Interviewer: What chemical problem does this site pose?

Designer: The target, the RNA polymerase sigma factor FecI from Sphingobium, presents helices on which greasy side chains lie among charged ones. A binder has to cover the former without stranding the latter away from water or a partner. The structures and binding effects here are computed estimates that no experiment has checked.

Interviewer: The target sequence is: MPAATIEALYRHESRRLLRFFSRRTRHEAEAQDLMHDAFLRLSRASIEGDPLPYLFRIARNLLLSSMRRDARWRRLVSDVPVDEGSLFASPAEQSLNLEAEDVKRQYQRVIDQLPEKTRRIYLMHRLGGRTYIEIAQEMDLSVKAIEYHISAALKALVRGVDQA

The starting minibinder, our first working design, is: DDDDDDDDDEKLKDTLMKIDIFFEAMKRFQKKNGDDSGIDPDKMKQKVKDELMDINGDPEKLQLLLFRLMLFARKYSPKMHKIFLLLFIF

Modelled complex:
Amino acid sequence: MPAATIEALYRHESRRLLRFFSRRTRHEAEAQDLMHDAFLRLSRASIEGDPLPYLFRIARNLLLSSMRRDARWRRLVSDVPVDEGSLFASPAEQSLNLEAEDVKRQYQRVIDQLPEKTRRIYLMHRLGGRTYIEIAQEMDLSVKAIEYHISAALKALVRGVDQA
Amino acid sequence: DDDDDDDDDEKLKDTLMKIDIFFEAMKRFQKKNGDDSGIDPDKMKQKVKDELMDINGDPEKLQLLLFRLMLFARKYSPKMHKIFLLLFIF
Repeated sequence: MPAATIEALYRHESRRLLRFFSRRTRHEAEAQDLMHDAFLRLSRASIEGDPLPYLFRIARNLLLSSMRRDARWRRLVSDVPVDEGSLFASPAEQSLNLEAEDVKRQYQRVIDQLPEKTRRIYLMHRLGGRTYIEIAQEMDLSVKAIEYHISAALKALVRGVDQA
Repeated sequence: DDDDDDDDDEKLKDTLMKIDIFFEAMKRFQKKNGDDSGIDPDKMKQKVKDELMDINGDPEKLQLLLFRLMLFARKYSPKMHKIFLLLFIF
């Protein structure tokens, strides 16, 4: 990905991504580290189309990996009979590799096939971090209409996996 | 402090919606592939929803609940694992 594109995305999206991590971590320093790691990983990825969906996907995977390394998560895992090596192997990189081709293709295909209004609402919520109320105000729709569109997008994503 | 904090209510509603969709997909998976697991999706859904309500917005407990659901989905089937990722991560 071109350096100028990454720099522009960082300038415009870093505050939203930091907010995403800050809501989901205990410490601001951890949130900043995860945000910067997300942009670093995005800079190394081969992205077709809009990079913003992939930025938040990377962010969510980093958050999940951070949770798995936490001692509290390790205590919960100890109640499940699992191979510890398979659970704690470099999960961030392995998660991206294992899921990159299949999940990325299914996600993109379904998103591209959504009705335009549904796709816009879904992306504003999931990637933009906007609340249903904020989206409703911006698009001059009821909160219930926003809920309907989010639900429709999620159901379409799930149906895409069912049929694959 | 009461239940009219719109951000907390919306986050809960959004998560409940995803849980509903996840377990509806599990029911469809069981219909297509037969049910030898002994797991009742409706009962497990309610148990997850009850735990979510007891969490009362605690972000660490929410992360733990979602991680446990992810482990369940991963062990249950590759399709359910993908569905978990699409609903809760992507």

What happens with aspartate 7 to leucine and histidine 81 to lysine in the binder?

Designer: The mutant ranks worse. Position 7, in helix 1, only grazes target Thr131 either way. In helix 4, Lys81 turns a faint contact with target Glu99 into a salt bridge, and the binder shifts. These contacts don't explain the loss.

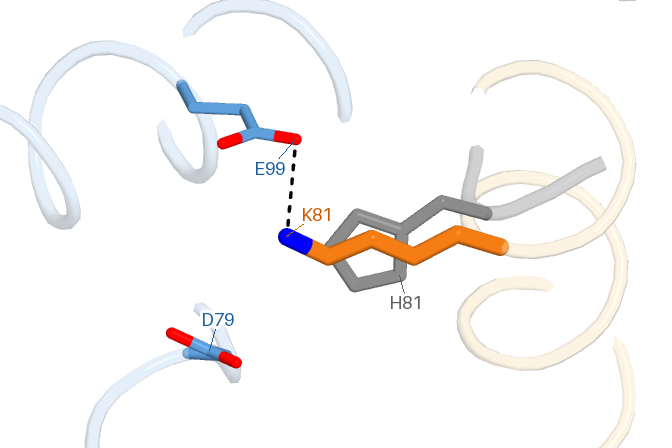
Histidine 81 to lysine near target Asp79 and Glu99, with the old side chain gray, the new one orange and target residues blue. Only one of the repeated predictions is pictured each time, with dashes for its possible hydrogen bonds; some don't hold up in repeat predictions, and the text doesn't count them.

Interviewer: What about lysine 13 to glutamate, arginine 28 to methionine, leucine 85 to valine and leucine 87 to isoleucine?

Designer: Predicted affinity is lower. Helix 1 gives up its salt bridges to target Glu147 and Asp162. Position 85 moves from target Glu99 to Val103, while 87 leaves target Leu154 and gains a backbone hydrogen bond to Arg126. The missing charge pairs may matter, but no replacement is isolated.

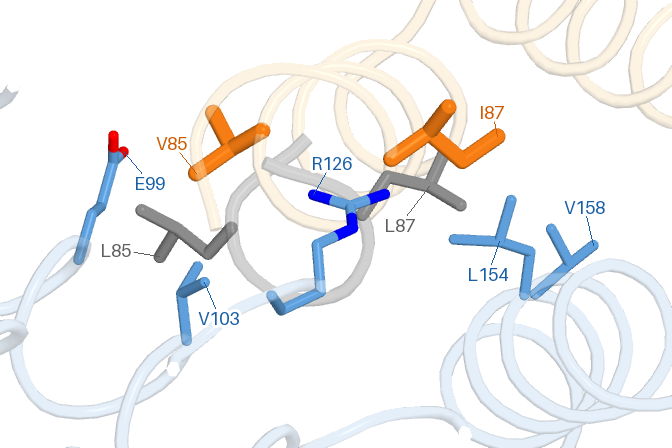
Leucine 87 to isoleucine and leucine 85 to valine, with target Glu99, Val103, Arg126, Leu154 and Val158.

Interviewer: And lysine 13 to glutamine with lysine 79 to alanine?

Designer: That is a large predicted loss. Neutral glutamine cannot keep the salt bridge to target Glu147. Lys79, in helix 4, lies against target Val161 and hydrogen-bonds to the backbone of Asp162 and Alanine 164's neighboring chain end, whereas alanine hardly reaches Val161. Losing polar anchors on both helices probably hurts.

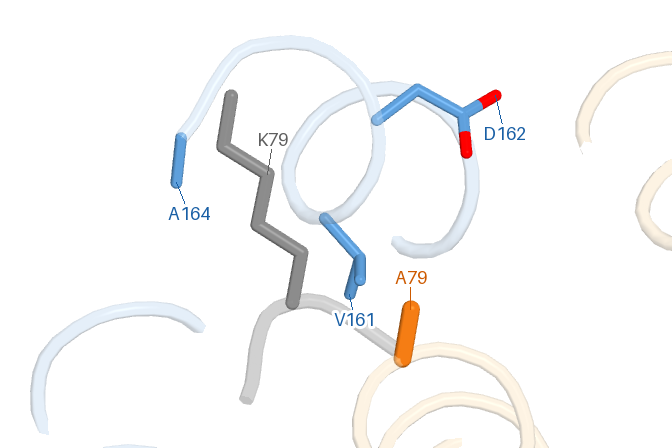
Lysine 79 to alanine, with target Val161, Asp162 and Ala164.

Interviewer: How do aspartate 6 to glutamate and methionine 70 to glutamine fare?

Designer: They rank better and enter the working design. Position 6 loosens its contact with target Ile133. In helix 3, Gln70 brushes target His36, Leu40 and Arg75, where methionine has no stable partner. Such light contacts leave the gain unexplained.

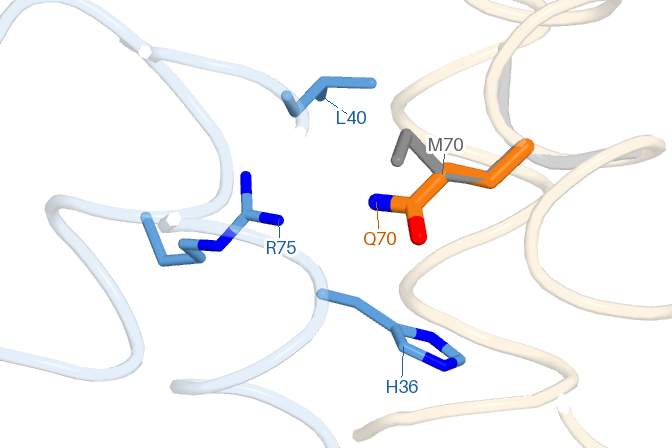
Methionine 70 to glutamine near target His36, Leu40 and Arg75, with the old binder overlaid on the new pose.

Interviewer: Take glutamine 30 to methionine, phenylalanine 67 to serine, leucine 86 to methionine and isoleucine 89 to valine.

Designer: This mutant is predicted to bind better, and all four carry forward. In helix 4, Leu86 rests on target Tyr107, while Met86 also reaches Val103, Gln106, Leu157 and Val161. Position 89 trades target Asp33 for a backbone hydrogen bond to Arg126. Ser67 abandons phenylalanine's contacts with target Tyr10, His36 and Phe39, and position 30 stays unengaged. Helix 4 may sit better in the shifted pose, though the credit belongs to the group.

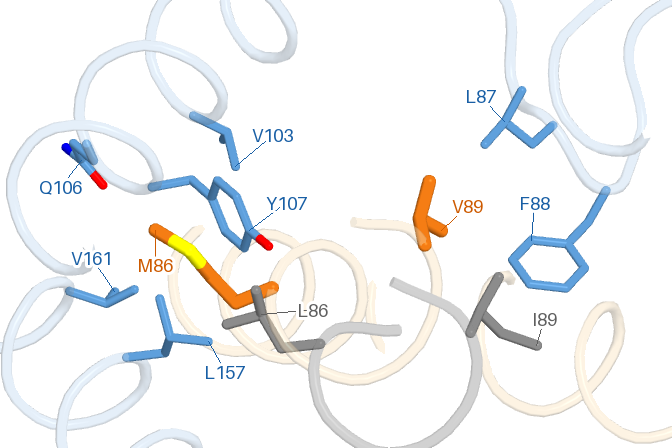
Leucine 86 to methionine and isoleucine 89 to valine, with target Val103, Gln106, Tyr107, Leu157 and Val161.

Interviewer: What of methionine 17 to alanine and phenylalanine 84 to tyrosine?

Designer: The pair ranks worse. Met17, midway along helix 1, covers target Ile150, Ser151 and Leu154, and alanine holds none of them. Neither residue at 84 has a lasting contact, so lost packing at 17 is the likelier cause.

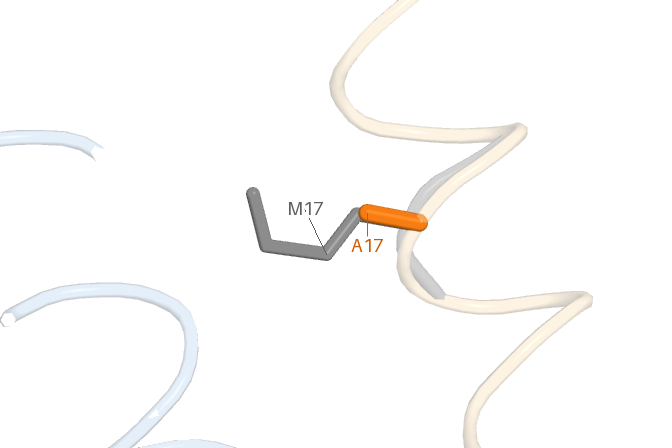
Methionine 17 to alanine, with the old binder overlaid on the new pose.

Interviewer: And isoleucine 21 to asparagine with serine 67 to methionine?

Designer: Predicted affinity is lower. Ile21, a turn beyond Met17, nestles against target Leu154 and Lys155, which asparagine merely skims. Position 67 stays uninvolved. A polar amide presumably suits that hydrocarbon surface poorly.

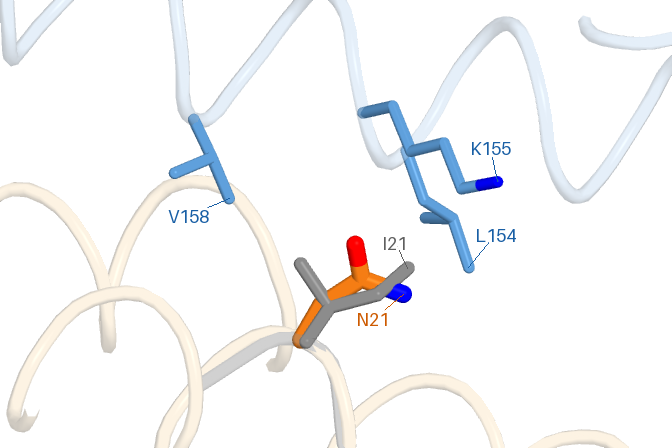
Isoleucine 21 to asparagine near target Leu154, Lys155 and Val158, with the old binder overlaid on the new pose.

Interviewer: Consider glutamate 10 to isoleucine, leucine 66 to aspartate, serine 67 to arginine and isoleucine 83 to methionine.

Designer: Together they give a predicted loss. Position 10 still meets target Thr131 and Tyr132 but loses its hydrogen bond to the Tyr132 backbone. Arg67 brings positive charge near target Arg75. Either could outweigh Met83 adding target Asp162 to its contacts with Val158 and Val161. Position 66 has no steady partner before or after.

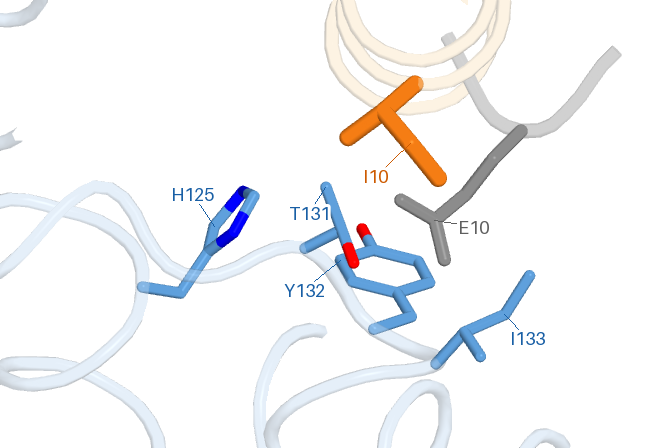
Glutamate 10 to isoleucine, with target His125, Thr131, Tyr132 and Ile133.

Interviewer: What about methionine 17 to threonine, glutamine 63 to isoleucine, methionine 86 to asparagine and valine 89 to phenylalanine?

Designer: The mutant ranks far worse. Its placement is too uncertain to read new contacts. Both methionines cover hydrophobic target patches in the working design, so shorter polar replacements are plausible culprits, though the other changes may contribute.

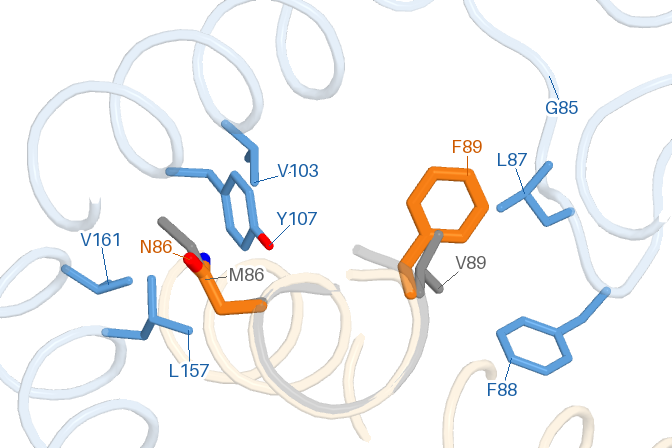
Valine 89 to phenylalanine and methionine 86 to asparagine, overlaid on the earlier pose near target Phe88, Val103, Tyr107 and Leu157.

Interviewer: And phenylalanine 84 to lysine with leucine 87 to tyrosine?

Designer: It is predicted to bind worse. Leu87 touches target Leu154 and Val158; tyrosine touches Leu154 and Leu157 and hydrogen-bonds to the Leu154 backbone. Lys84 just grazes target Leu76. The binder shifts and its Val89 loses the bond to target Arg126, perhaps the price of accommodating a bulky ring.

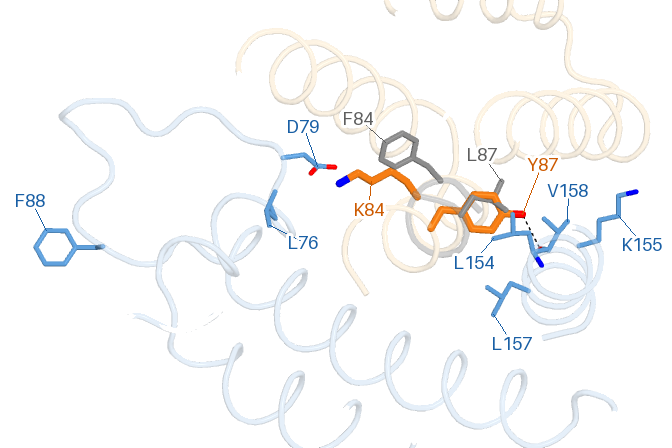
Leucine 87 to tyrosine and phenylalanine 84 to lysine, with target Leu76, Leu154, Leu157 and Val158.

Interviewer: How about aspartate 14 to methionine and lysine 82 to tryptophan?

Designer: Predicted affinity is much lower. Asp14 hydrogen-bonds to target His125 and Tyr132, while methionine only leans on them and Ile150. Trp82 keeps target Val103 and Val161 and adds Lys104, but binder Val89 again loses its bond to target Arg126. Extra packing apparently cannot repay the lost polar interactions.

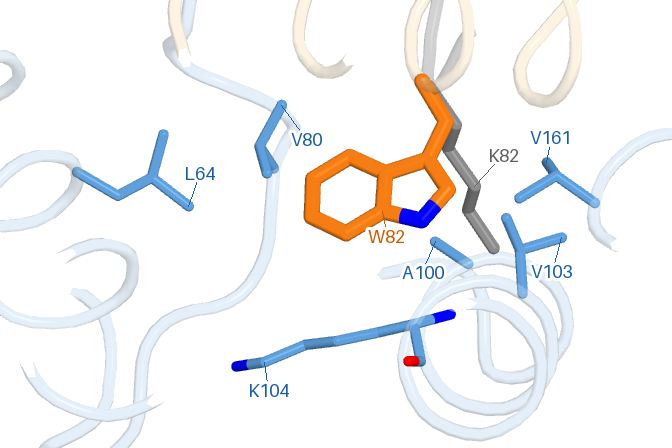
Lysine 82 to tryptophan near target Val103, Lys104 and Val161, with the old binder overlaid on the new pose.

Interviewer: What follows from lysine 13 to arginine and methionine 86 to phenylalanine?

Designer: The ranking is about level, so the working design stands. Arg13 forms a salt bridge with target Glu147, which lysine only brushes at this stage. Phe86 meets the same residues as methionine, while binder Asp14 loses its bond to target His125. Gains and losses may cancel.

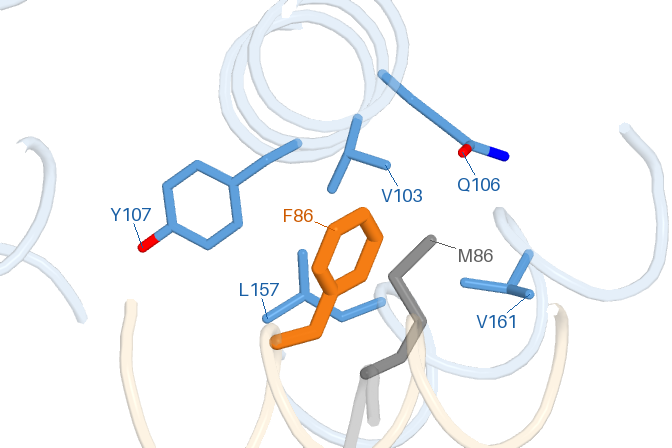
Methionine 86 to phenylalanine, with target Val103, Gln106, Tyr107, Leu157 and Val161.

Interviewer: Suppose methionine 86 to phenylalanine comes with leucine 12 to threonine, methionine 17 to isoleucine and lysine 31 to glutamate.

Designer: That ranks worse. Phe86 again keeps its partners, and positions 12 and 31 remain off the interface. Ile17 only skims target Tyr132, Ser151 and Leu154. As with alanine, the inference is that methionine's reach matters there, beyond being hydrophobic.

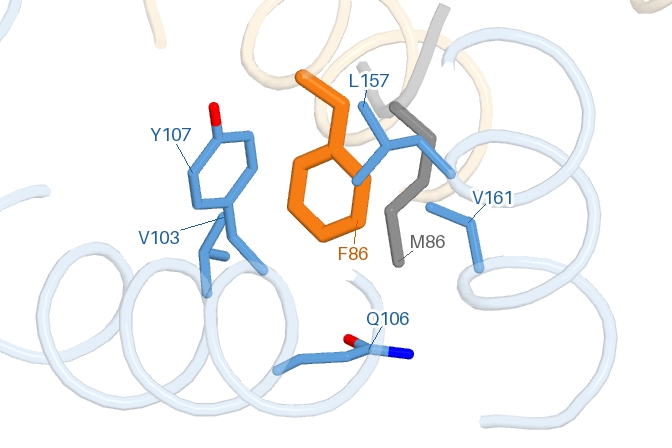
Methionine 86 to phenylalanine in this mutant, among target Val103, Gln106, Tyr107, Leu157 and Val161.

Interviewer: And glutamate 10 to aspartate with leucine 87 to isoleucine?

Designer: This is a predicted gain, and both join the working design. The shorter Asp10 preserves contact with target Thr131 and Tyr132, including the backbone hydrogen bond. Ile87 keeps target Leu154 and exchanges Val158 for Leu157. The fit may be snugger, but Ile87 also appears in an earlier losing mutant, so neither earns sole credit.

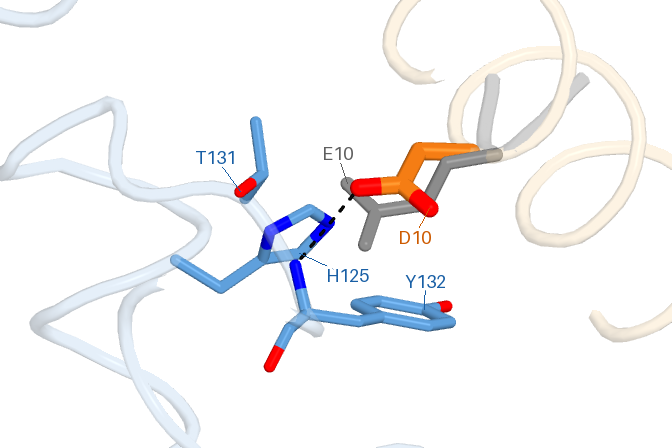
Glutamate 10 to aspartate near target His125, Thr131 and Tyr132, with the old binder overlaid on the new pose.

Interviewer: What about phenylalanine 29 to tyrosine and methionine 86 to leucine?

Designer: Predicted affinity is essentially unchanged, and neither is kept. Position 29 makes no stable contact either way. Leu86 retains methionine's partners except target Val161, suggesting that this patch accepts several large hydrophobic shapes.

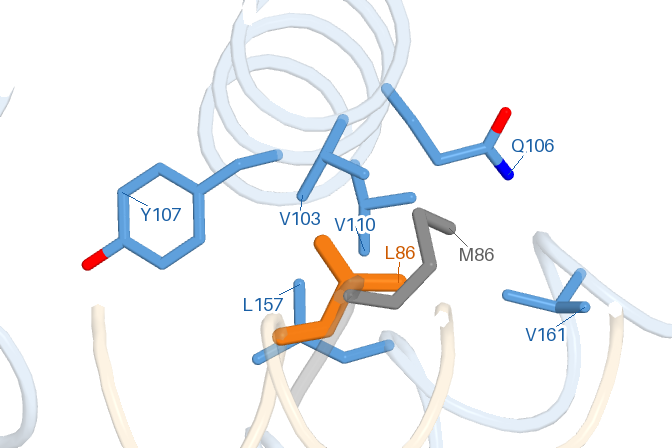
Methionine 86 to leucine, with target Val103, Gln106, Tyr107, Val110, Leu157 and Val161.

Interviewer: Which design is best overall?

Designer: The one carrying Glu6, Asp10, Met30, Ser67, Gln70, Met86, Ile87 and Val89. It ranks far better than the start, with a confidently predicted interface.

Its sequence is: DDDDDEDDDDKLKDTLMKIDIFFEAMKRFMKKNGDDSGIDPDKMKQKVKDELMDINGDPEKLQLLLSRLQLFARKYSPKMHKIFLMIFVF

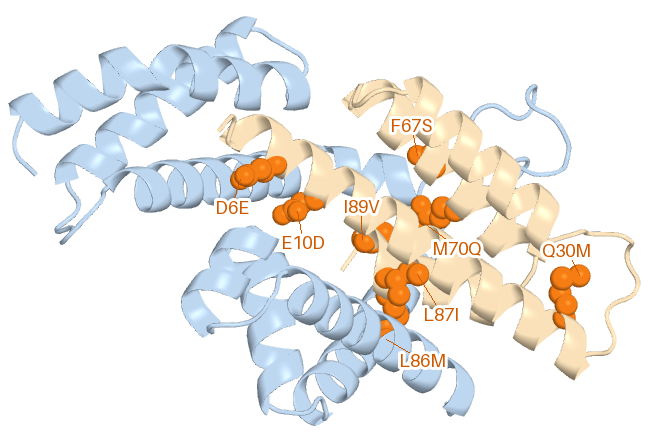
The final complex, with the target pale blue, the binder pale orange and side chains that differ from the start as orange spheres.

Interviewer: So what does this target want from a binder?

Designer: The predictions favor hydrophobic packing from helices 1 and 4: long, flexible Met17 and nonpolar Ile21 around target Leu154, aliphatic residues at 83 and 87, and a large hydrophobe at 86, joined by Phe90, against target Val103 and Tyr107.

Around that, they favor polar anchors: carboxylates at 10 and 14 for target Tyr132 and His125, positive residues at 13, 28 and 82 for target Glu147, Asp162 and Asp102 respectively, lysine at 79, and a backbone at 89 and 90 within reach of target Arg126.

Because the replacements come in groups, individual preferences remain inferences. Still, the predictions argue against shortening 17, making 21 or 86 polar, putting tyrosine at 87, or trading the anchors' hydrogen bonds for greasy bulk.